# Antibody Fv variants against the C19A8.02 PH domain

The target is the PH domain of the uncharacterized *Schizosaccharomyces pombe* protein C19A8.02.

Target sequence: ATKRQGWLLRNISSSKADNKAIWRKYWFFVDNGYVGYLINDANGGVFESEKIGVLLCKFSVLPSNHRKFCFQIKTKSVSYILQAETHMEMLEWGSVINNARE

Starting Fv, numbered sequentially along each chain: VH: EVQLVQSGAEVKKPGASVKVSCKASGYTFTKLWTHWVRQAPGQGLEWIGGIRLSNGETKYRQKFQGRVTMTADTSTSTVYMELSSLRSEDTAVYYCARIPYDKDDNILIYGLGVWGQGTLVTVSS VL: DVQVTQSPSSLSASVGDRVTITCRSSQSLLDSLGINLLSWYLHKPGKAPQLLIYEASILASGVPDRFSGSGSGTDFTLTISSLQPEDFATYYCMQFRSTPYTFGQGTKVEIK

All structures and binding effects here come from computation, not experiment.

## Heavy-chain Asp102 to Ile

This variant is predicted to bind about as well as the starting design, which remains the reference for comparison. Neither side chain holds a steady target contact, which may explain why losing the charge matters little.

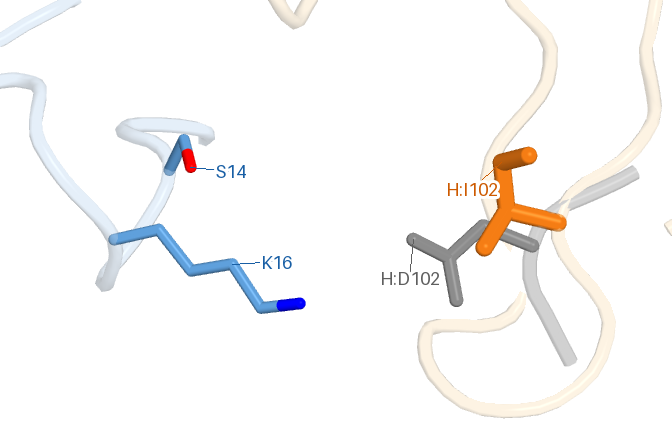
Heavy-chain Asp102 (gray) to Ile (orange), with target Ser14 and Lys16 (blue). In every panel, a dashed line is a polar contact in that particular model; the description keeps to bonds found in a majority of the models.

## Heavy-chain Asp105 to Gln, light-chain Thr99 to Asn

Together, these replacements are predicted to boost binding, and both enter the reference. Gln105 keeps a backbone hydrogen bond to target Arg10 and adds a bond to target Ser14. Asn99 retains a hydrogen bond to target Asn43, which heavy-chain Trp33 and light-chain Tyr101 now also engage. Neither replacement can be credited alone.

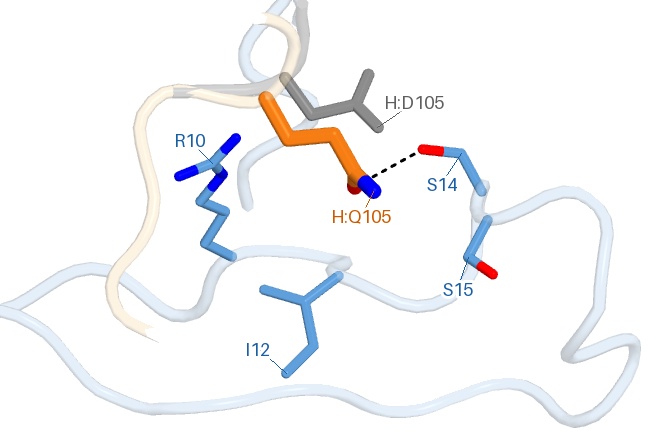
Heavy-chain Asp105 to Gln, with target Arg10, Ile12 and Ser14.

## Heavy-chain Tyr101 to Arg, light-chain Leu59 to Ile

The variant is predicted to bind far more weakly and is dropped. Tyr101 in the reference lies against target Ile39 and Glu50, while Leu59 has no lasting contact. That suggests the lost ring is responsible, but the replacements come together and the new complex cannot be modelled reliably.

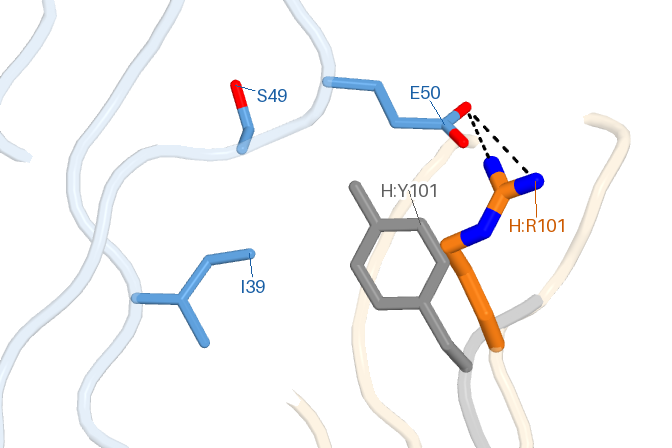
Heavy-chain Tyr101 to Arg, with target Ile39, Ser49 and Glu50.

## Heavy-chain Ile107 to Val

This replacement is predicted to diminish binding, so Ile stays. Ile107 rests against target Ile12, whereas Val, one carbon smaller, only grazes it and its neighbors. The extra carbon probably completes a hydrophobic contact.

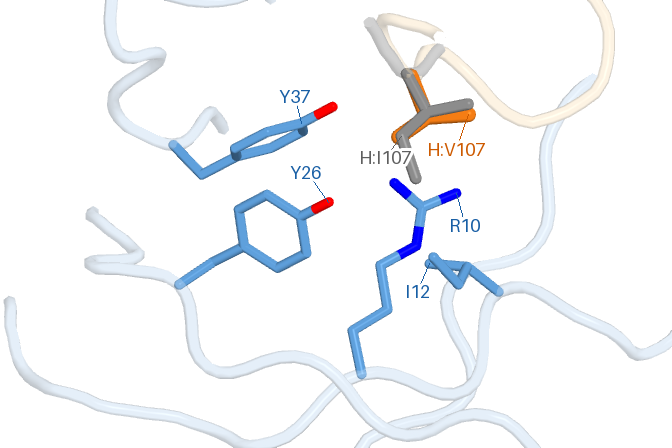
Heavy-chain Ile107 to Val, with target Arg10, Ile12, Tyr26 and Tyr37.

## Heavy-chain Leu32 to Met

With Met, the Fv is predicted to bind worse, and the reference stands. Both side chains lean on target Phe47, so the contacts leave the loss unexplained.

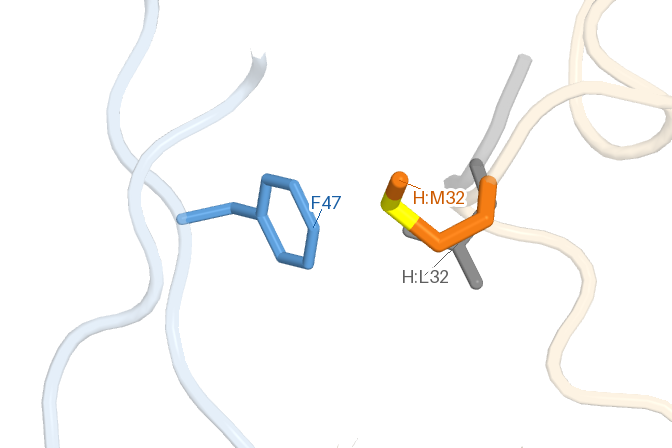
Heavy-chain Leu32 to Met, with target Phe47.

## Heavy-chain Asn106 to Val, light-chain Asn99 to Gln

Predicted binding is essentially unchanged, and neither replacement is kept. Val106 preserves the backbone hydrogen bonds to target Arg10 and Tyr37 but cannot make the side-chain bonds to target Glu50 and Tyr80. Gln99 only brushes target Asn43. New heavy-chain contacts with target Ser49 and Glu50 may offset these losses.

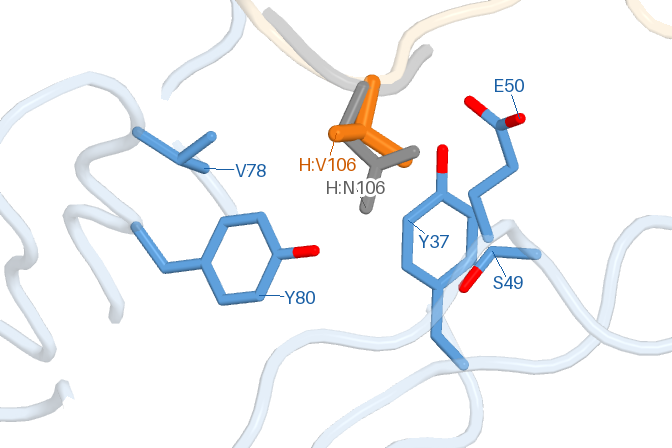
Heavy-chain Asn106 to Val, with target Tyr37, Glu50, Val78 and Tyr80.

## Light-chain Ile58 to Ser

Ser is predicted to diminish binding sharply and is not adopted. Ile58 makes a hydrophobic contact with target Ile22 that a small polar residue probably cannot sustain. The variant has no dependable binding pose to confirm this.

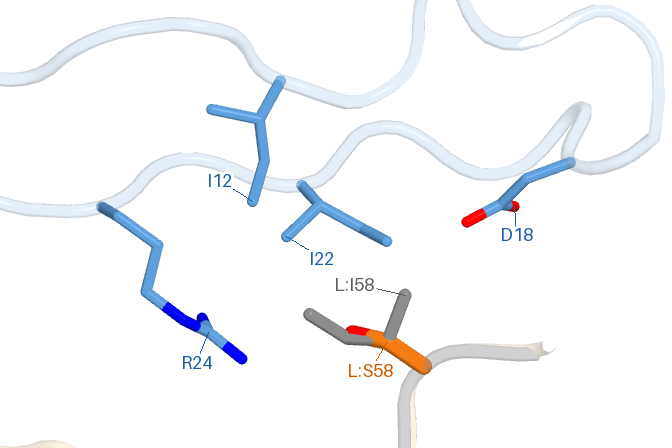
Light-chain Ile58 to Ser, overlaid on the reference pose, with target Ile12, Ile22 and Arg24.

## Heavy-chain Gln105 to Pro

This variant is predicted to bind more weakly, so Gln remains. Pro keeps the backbone bond to target Arg10 but loses the bond to target Ser14, and heavy-chain Asn106 loses its bond to the target Glu50 backbone. Both the missing amide and the rigid ring may contribute.

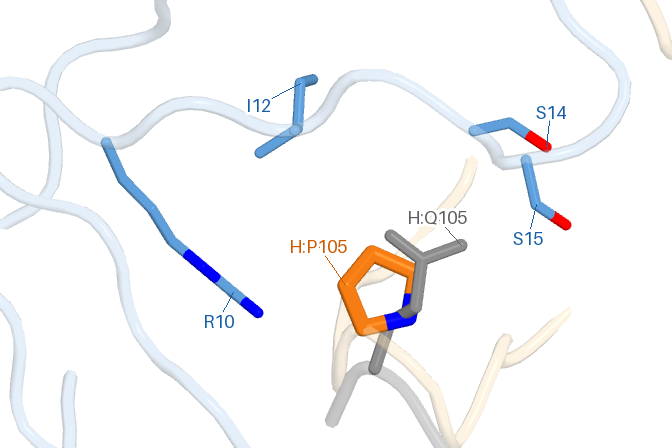
Heavy-chain Gln105 to Pro, with target Arg10, Ile12 and Ser14.

## Light-chain Leu33 to Asn

The Asn variant is predicted to bind better and becomes the reference. Leu33 sits against target Trp7, while Asn only skims target Trp7, Lys25 and Asn40. An amide may suit this partly polar patch, but the contacts alone do not explain the gain.

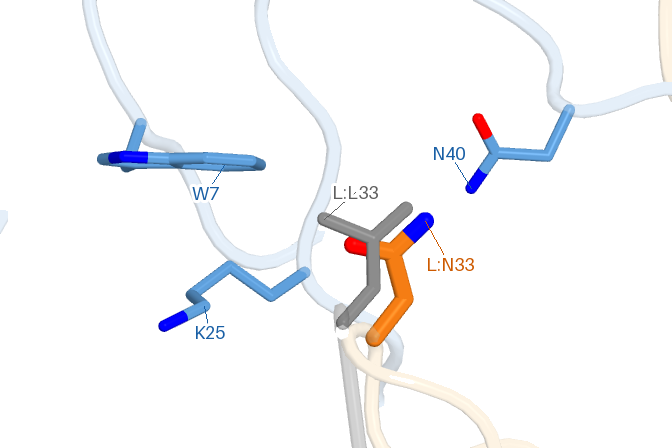
Light-chain Leu33 to Asn, with target Trp7, Lys25 and Asn40.

## Heavy-chain Ile107 to Val, with light-chain Asn33 present

On the updated reference, the Val variant is predicted to bind far worse, and Ile again stays. Contact with target Ile12 loosens as before, and heavy-chain Tyr101 also releases target Glu50, which may account for the larger penalty.

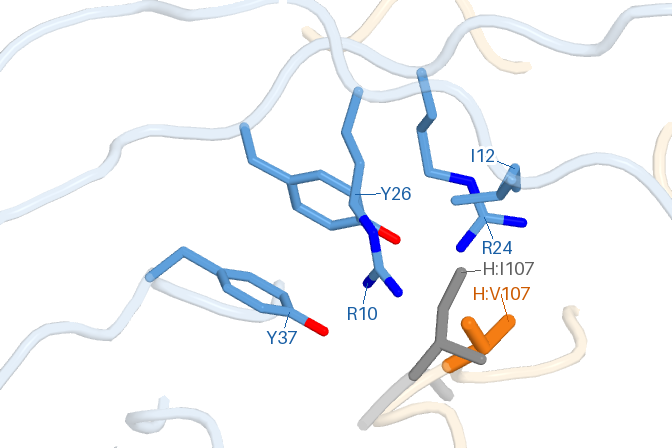
Heavy-chain Ile107 to Val, with target Arg10, Ile12, Arg24 and Tyr37.

## Heavy-chain Asn106 to Gly

Removing this side chain is predicted to boost binding, and Gly is carried forward. Contacts from this position to target Arg10, Glu50, Val78 and Tyr80 disappear, leaving the backbone bond to target Tyr37. The pose shifts, however: heavy-chain Gln105 gains hydrogen bonds to target Ile12 and Tyr37, and heavy-chain Leu108 to target Arg24. Small, flexible Gly may let the loop settle more favorably.

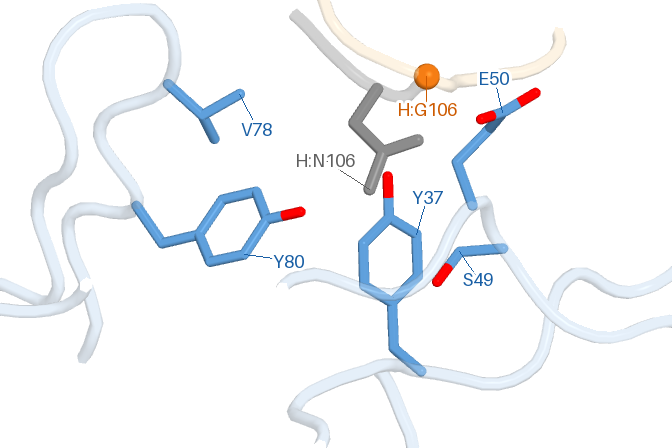
Heavy-chain Asn106 to Gly, with target Tyr37, Glu50, Val78 and Tyr80.

## Heavy-chain Gln105 to Ser

The variant is predicted to bind much more weakly and is set aside. Ser keeps the backbone bonds to target Arg10 and Tyr37 but seems too short to pack or bond with target Ile12 as Gln does. Light-chain hydrogen bonds to target Lys25 and Asn40 also vanish.

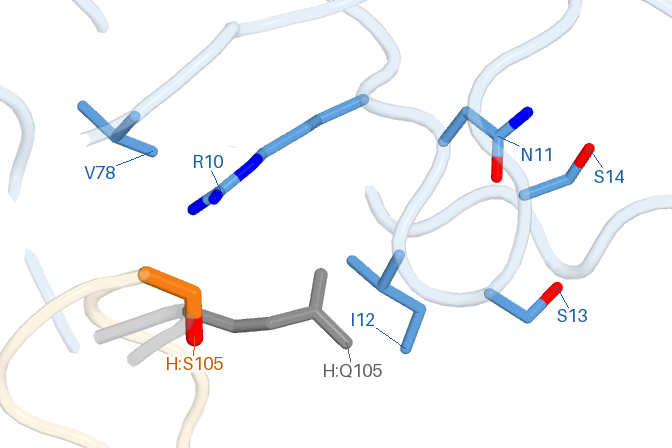
Heavy-chain Gln105 to Ser, with target Arg10, Ile12 and Ser13.

## Light-chain Ile35 to Val

Predicted binding holds steady, and the reference keeps Ile. Its packing against target Arg24 fades to a slight touch with Val, suggesting that close contact here is dispensable.

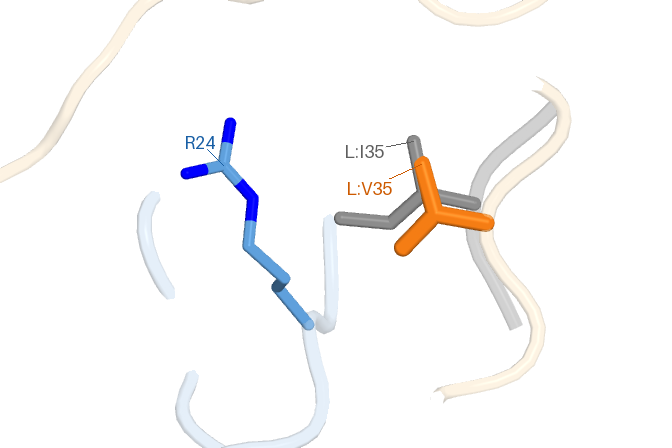
Light-chain Ile35 to Val, with target Arg24.

## Heavy-chain Leu108 to Asp, light-chain Glu55 to Asp

This pair is predicted to diminish binding greatly and is discarded. In the reference, Leu108 nestles against target Ile39, Asp41 and Phe47, and Glu55 forms a salt bridge with target Arg24. Asp108 would put negative charge beside hydrophobic and acidic residues, while the shorter Asp55 might miss its partner. Either could be responsible, and the variant's pose is too uncertain to interpret.

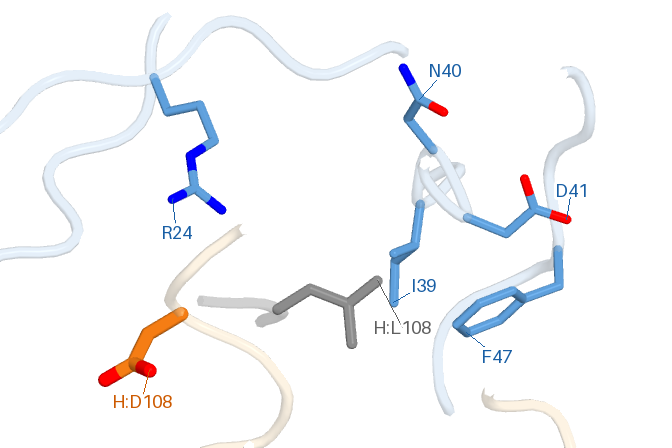
Heavy-chain Leu108 to Asp, overlaid on the reference pose, with target Ile39, Asp41 and Phe47.

## Light-chain Phe96 to Leu and Tyr101 to His

The double variant is predicted to bind more tightly and takes over as the reference. Leu96, like Phe, only grazes target Ala42. His101 still hydrogen-bonds to target Ala42 and Asn43, though without Tyr's packing on Asn43. Elsewhere, heavy-chain Gln105 moves its hydrogen bond from target Ile12 to Ser13. The contacts offer no clear cause, and neither replacement is tested alone.

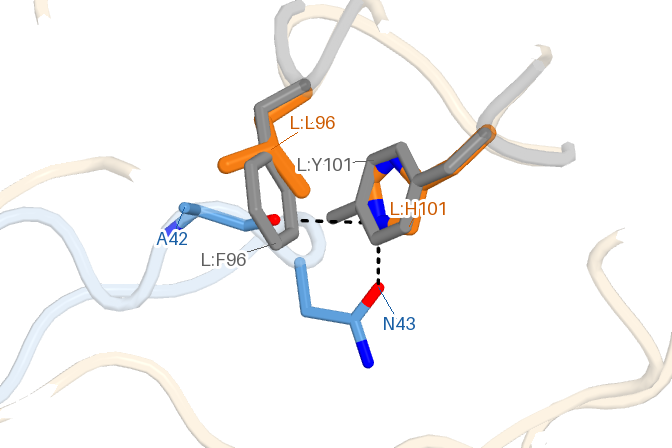
Light-chain Tyr101 to His and Phe96 to Leu, with target Ala42 and Asn43.

## Heavy-chain Trp33 to Tyr

Tyr is predicted to leave binding about the same, so Trp stays. The smaller ring still meets target Asn43 but loses target Asp41. A restored backbone bond from heavy-chain Leu108 to target Arg24 may compensate.

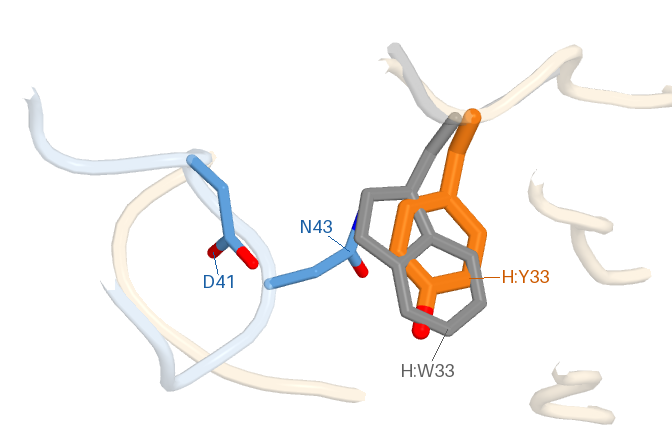
Heavy-chain Trp33 to Tyr, with target Asp41 and Asn43.

## Light-chain Leu37 to Phe

This variant is predicted to bind much like the reference and is not kept. Leu37 hardly reaches target Asn40, whereas Phe presses against target Ala42. The heavy chain gains hydrogen bonds to target Ile12 and Arg24, but the light chain loses those to target Lys25 and Asn40, apparently an even trade.

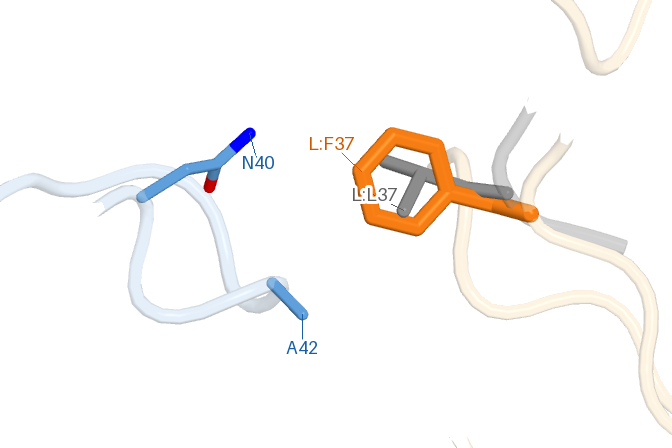
Light-chain Leu37 to Phe, with target Asn40 and Ala42.

## The resulting Fv

The best design carries heavy-chain Gln105 and Gly106 with light-chain Asn33, Leu96, Asn99 and His101. It is predicted to bind far better than the starting Fv, and its interface is modelled with confidence.

Final sequence: VH: EVQLVQSGAEVKKPGASVKVSCKASGYTFTKLWTHWVRQAPGQGLEWIGGIRLSNGETKYRQKFQGRVTMTADTSTSTVYMELSSLRSEDTAVYYCARIPYDKDQGILIYGLGVWGQGTLVTVSS VL: DVQVTQSPSSLSASVGDRVTITCRSSQSLLDSNGINLLSWYLHKPGKAPQLLIYEASILASGVPDRFSGSGSGTDFTLTISSLQPEDFATYYCMQLRSNPHTFGQGTKVEIK

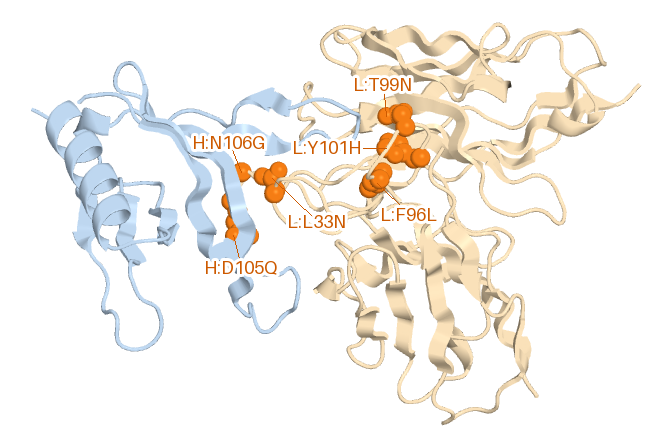
The final complex, with the target pale blue, the Fv pale orange and replaced side chains as orange spheres.

## What this target wants from a binder

The predictions favor a heavy-chain CDR3 with a long, neutral polar Gln at 105, Gly at 106 and a full-sized Ile at 107. These supply backbone bonds to target Arg10 and Tyr37 and packing at target Ile12 and Ser13. They also favor hydrophobic cover from light-chain Ile58 on target Ile22 and probably heavy-chain Leu108 on target Ile39 and Phe47.

Polar partners complete the modelled interface. Light-chain Asn33 meets target Lys25, and light-chain Asn99 and His101 hydrogen-bond to the target loop around Asn43. Salt bridges join light-chain Glu55 to target Arg24 and heavy-chain Arg52 to target Asp41, though neither is tested alone.

The predictions argue against Ser or Pro at heavy-chain 105, Val at heavy-chain 107, Met at heavy-chain 32 and Ser at light-chain 58. New charges at heavy-chain 101 and 108 also look risky, although that evidence comes only from paired replacements.